The target was the LPS export ABC transporter periplasmic protein LptC from a Planctomycetota bacterium.

Target sequence: MIRASRGLAAAAALVLAALAGCGRPQATVRYMAGGPDEAVTYDAAVFQLARGNRVQFFLFRRTAAPVGEADPDHEIVLLELPERSTYGWVKDDNVPAYRWVRRQGRDLVWRGTSGQARMRAADAKQHMHLDFQATLEPLERTPGGAYVLQGGLRFSEDIVLAQGLMNRYGQWLLGLVGKKPPEPPPAPAKPPAPSAPGRAAGR

Starting minibinder sequence: MKLNYKDFKKVAKKVEPDLSEDKIILLFDIHRDNNGNLTSEQLEFLLDLMGQKFSEEVRKEKEKEVRKVLKKK

All structures and binding effects described here were computed, not measured.

## Step 1: positions 22 and 32

Two binder mutations, D to E at position 22 and R to Q at position 32, were together predicted to improve binding. Loop residue R32 had lain near target R168, so neutral glutamine plausibly relieved charge repulsion. Q32 kept the hydrogen bonds to target E69 and R168 and added one to the D71 backbone. The pose shifted, and binder N34 also bonded to that backbone, although F28 and D29 lost contacts. Position 22 made no steady contact either way. This variant became the parent, the design carried forward.

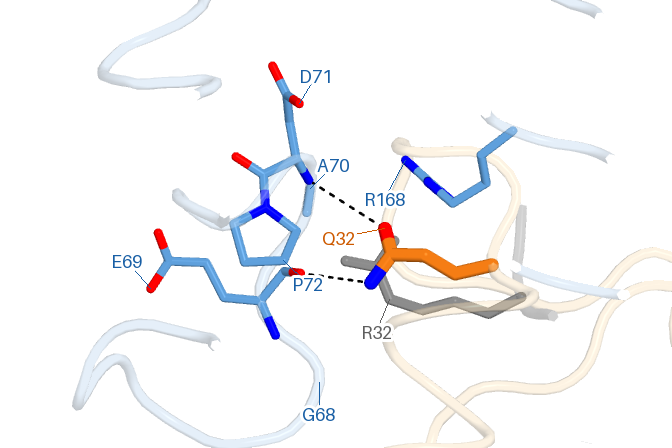
R to Q at position 32 near target E69, D71 and R168, with the old side chain gray, the new one orange and target residues blue. Only one of the repeated predictions is pictured each time, with dashes for its possible hydrogen bonds; a bond that most other predictions lack is treated as absent in the text.

## Step 2: positions 22 and 31

With E to D at position 22 and H to D at position 31, computed binding went down sharply, and the binder could not be placed reliably. H31, in helix 2, had rested against target G164 and hydrogen-bonded to the V160 backbone. Since position 22 merely reverted, the likelier cause was a negative charge against this uncharged surface.

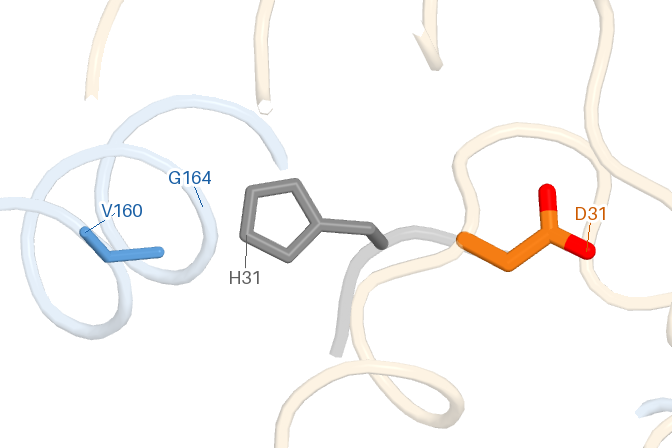
H to D at position 31, overlaid on the parent's pose beside target V160 and G164.

## Step 3: position 36

Mutating G to A at position 36 left computed binding essentially unchanged. The loop glycine had only grazed target G68, E69 and A70. Alanine sat more firmly against E69 and A70, but binder H31 lost its hydrogen bond to target V160. The parent was retained.

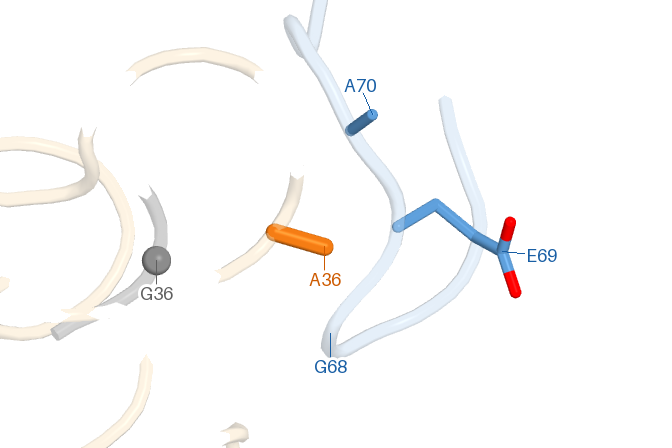
G to A at position 36, beside target G68, E69 and A70.

## Step 4: position 36

G to T at position 36 was predicted to impair binding severely. No dependable pose emerged, so the new contacts could not be assessed. The branched side chain may have crowded target G68 to A70 or distorted the binder's loop.

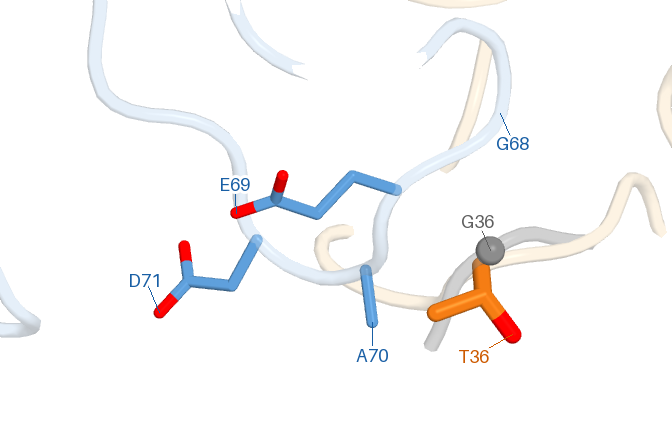
G to T at position 36, overlaid on the parent's pose near target G68 to D71.

## Step 5: positions 23, 27, 41 and 56

The variant with K to Q at position 23, L to F at position 27, E to Q at position 41 and E to L at position 56 was far inferior by the score, and its placement was uncertain. Binder K23 had formed a salt bridge with target D158, and L27 had nestled against target V160 and L161. Losing the charge and enlarging the hydrophobic group were both plausible causes, since the other two positions had no steady contacts.

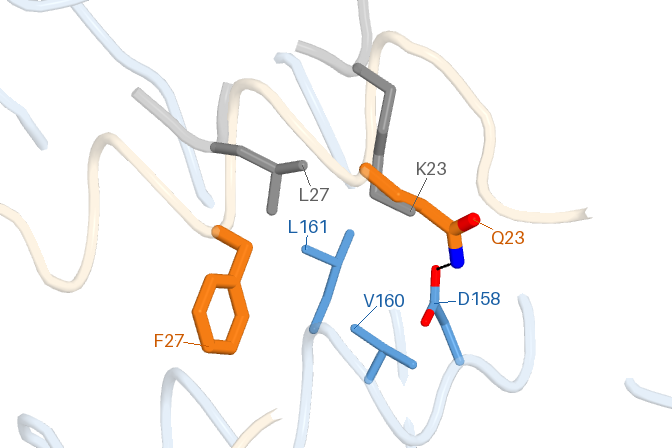
K to Q at position 23 and L to F at position 27, with target D158, V160 and L161.

## Step 6: position 27

L to I at position 27 was predicted to improve binding greatly. Both side chains contacted target V160 and L161 from helix 2, so the contacts alone did not explain the gain. Isoleucine, which branches nearer the backbone, may have fitted this hydrophobic patch more closely. The variant became the parent.

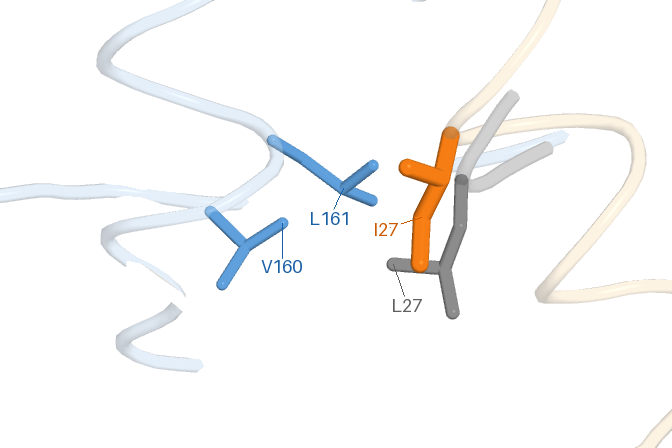
L to I at position 27, beside target V160 and L161.

## Step 7: positions 26, 29, 35 and 57

Combining L to M at position 26, D to N at position 29, N to Q at position 35 and E to R at position 57 was expected to hurt considerably. M26 kept target D43 and F60 and reached L161. N29 still touched target R62 and gained a backbone hydrogen bond to R168, but the salt bridge to R62 was gone. Binder Q32 also lost its bond to target E69. Positions 35 and 57 made little or no contact, and no single cause was isolated.

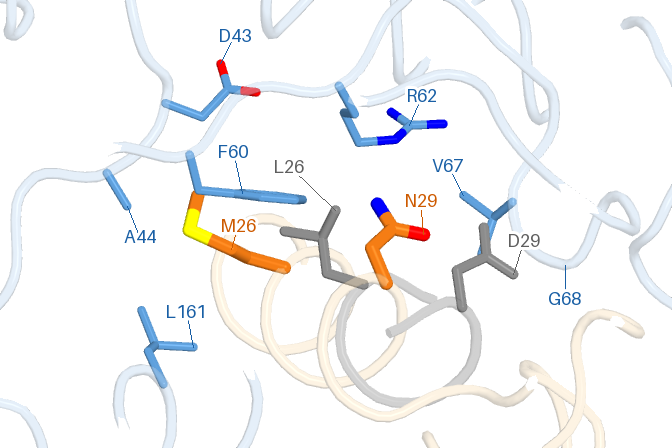
L to M at position 26 and D to N at position 29, with target D43, F60, R62 and L161.

## Step 8: positions 29, 31, 42 and 45

With D to T at position 29, H to N at position 31, Q to I at position 42 and F to W at position 45, computed binding went up. In helix 3, F45 had contacted only target Q163, whereas the larger tryptophan also covered G164, N167, A187 and P188. This broader packing may have outweighed the losses: T29 met target R62 without a salt bridge, N31 lacked the bond to target V160, and binder N34 lost its bond to target R168. I42 only brushed target N167. All four mutations entered the parent.

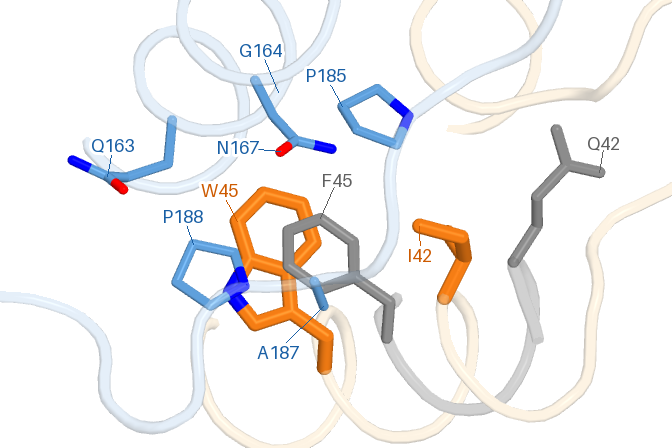
F to W at position 45 and Q to I at position 42, with target Q163, G164, N167, A187 and P188.

## Step 9: positions 26, 34, 52 and 54

A variant carrying L to N at position 26, N to G at position 34, Q to K at position 52 and F to M at position 54 was expected to be a much weaker binder. N26 hydrogen-bonded to target R62 but put a polar amide against hydrophobic F60 and L161, probably a poor exchange. G34 lost the backbone bond to target D71, and binder K23 lost its salt bridge. Neither K52 nor M54 engaged the target steadily.

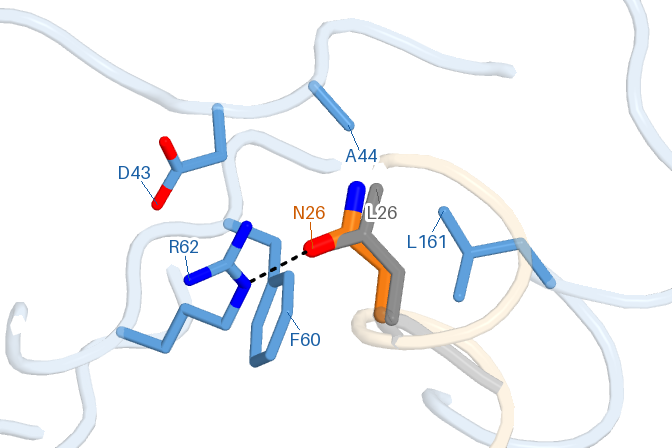
L to N at position 26, with target D43, F60, R62 and L161.

## Step 10: position 36

G to H at position 36 was far inferior by the score. Histidine leaned on target A70, while binder Q32 lost its hydrogen bond to target E69 and its contact with P72. Taken with alanine and threonine, this suggested that the loop accommodated only small residues here.

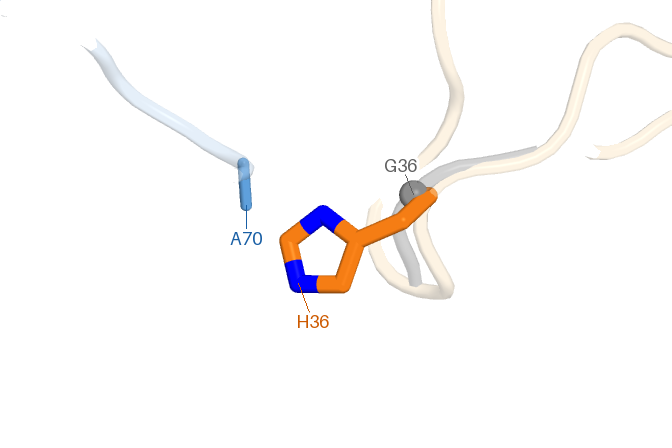
G to H at position 36 beside target A70, with the parent overlaid on the variant's pose.

## Step 11: positions 26, 28, 41 and 49

Together, L to F at position 26, F to Y at position 28, E to A at position 41 and L to V at position 49 were predicted to impair binding greatly. The pose shifted. Binder F26, T29 and I30 gained contacts, but Y28 left target V67, the shorter V49 no longer reached target Q163, and I27 came away from target V160 and L161. The bulkier F26 may have displaced helix 2, although it was not tested alone.

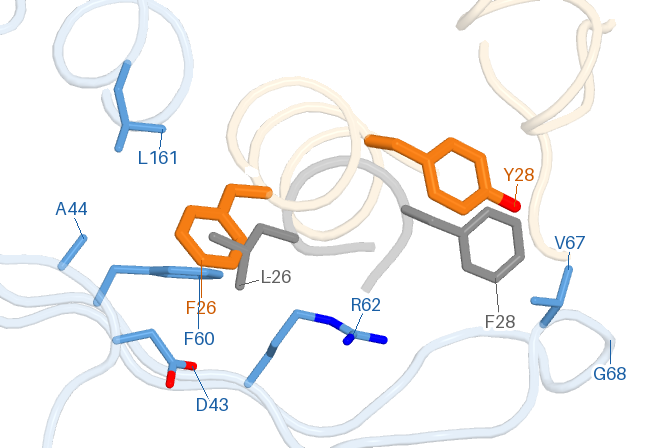
L to F at position 26 and F to Y at position 28, with target F60, R62, V67 and L161.

## Step 12: positions 32 and 49

After Q to W at position 32 and L to W at position 49, computed binding fell steeply, and no reliable complex was obtained. Q32 had hydrogen-bonded to target E69 and R168, and L49 had lain against target V160 and Q163. Either site may have lacked room for an indole ring.

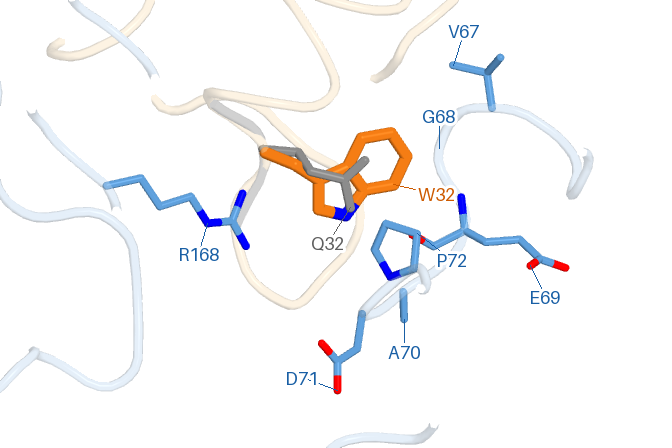
Q to W at position 32, overlaid on the parent's pose near target E69, P72 and R168.

## Step 13: position 41

E to L at position 41 was about level with the parent by the score and was not kept. Neither side chain at this helix 3 position held a steady target contact, so the added hydrophobicity apparently found no partner. Binder W45 lost its contact with target A187.

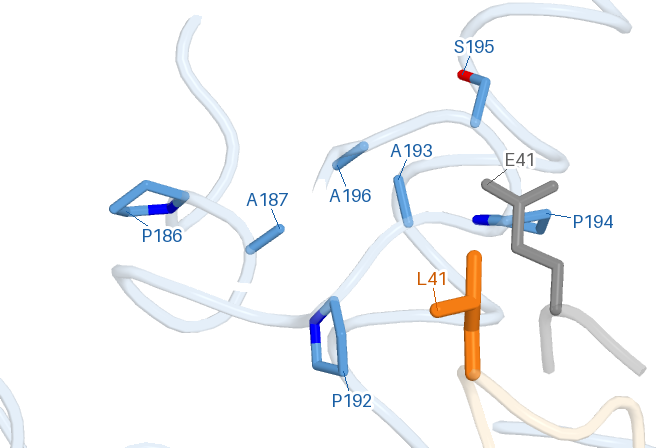
E to L at position 41, with target P186, A187 and P192 to A196.

## Step 14: position 22

E to I at position 22 was expected to hurt. Glutamate in this helix 2 position had marginally touched target D43, whereas isoleucine made no lasting contact. Binder W45 again lost target A187, but that loss had carried no clear cost in step 13, so the contacts left the decline unexplained.

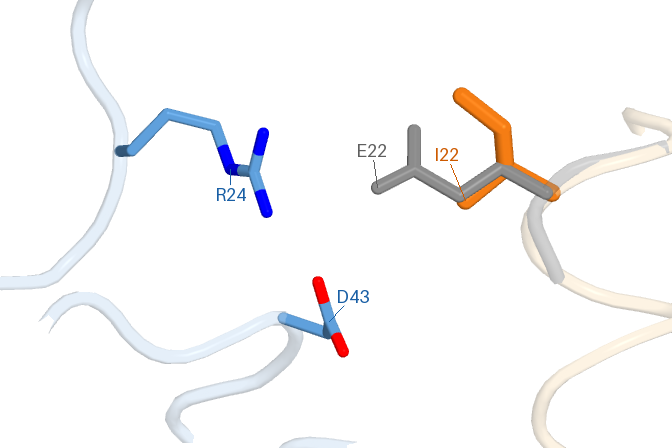
E to I at position 22, with target R24 and D43.

## Step 15: positions 22, 27, 34 and 35

The combination of E to M at position 22, I to Q at position 27, N to V at position 34 and N to D at position 35 was predicted to impair binding severely, and its pose was unresolved. Polar Q27 probably suited target V160 and L161 poorly. The loop mutations may also have disturbed the backbone bond from position 34 to target D71.

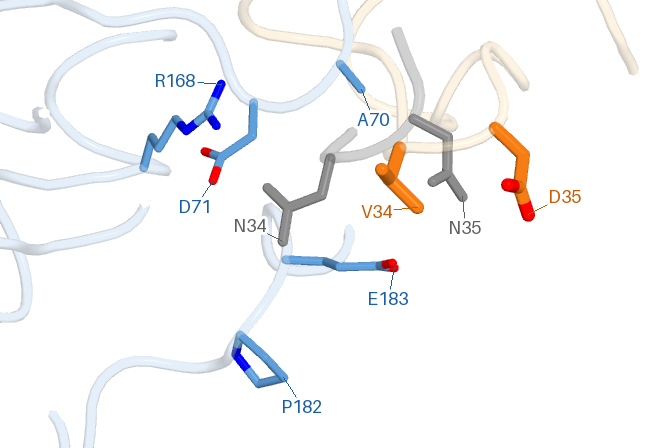
N to V at position 34 and N to D at position 35, overlaid on the parent's pose near target A70, D71 and R168.

## Final design and target preferences

The best design was the parent from step 8, which also carried the mutations of steps 1 and 6. It was far superior to the start by the score, and its interface was predicted with confidence.

Final sequence: MKLNYKDFKKVAKKVEPDLSEEKIILIFTINQDNNGNLTSEILEWLLDLMGQKFSEEVRKEKEKEVRKVLKKK

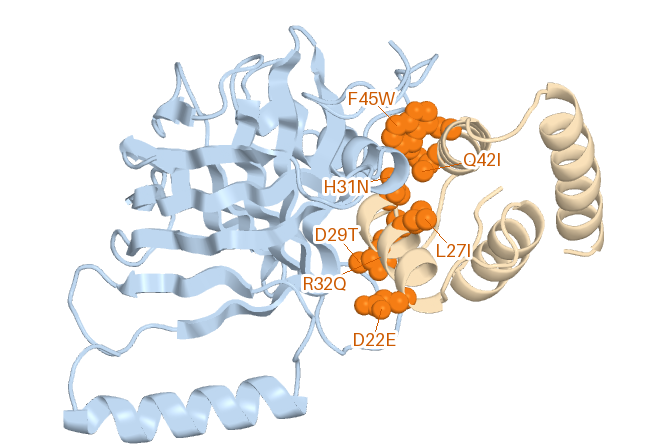
The final complex, with the target pale blue, the binder pale orange and side chains that differ from the start as orange spheres.

The predictions favored aliphatic side chains on binder helix 2, with L26, I27 and I30 covering target F60, V160, L161 and L165, and isoleucine clearly preferred to leucine at position 27. Around this core, positively charged K23 paired with target D158, while Y5, I25 and F28 met target V67. On helix 3, the favored design placed a large aromatic residue, W45, over target Q163, G164 and N167, and medium-sized hydrophobic residues, L49 and M50, against target V160. In the loop, neutral polar Q32 and N34 hydrogen-bonded to the target backbone at E69 and D71.

The predictions disfavored the residues larger than alanine tried at position 36, and isoleucine at 22. Less certainly, because these mutations came in groups, they argued against polar or aromatic residues at 26 and 27, a negative charge at 31, loss of the positive charge at 23, and tryptophan at 32 or 49.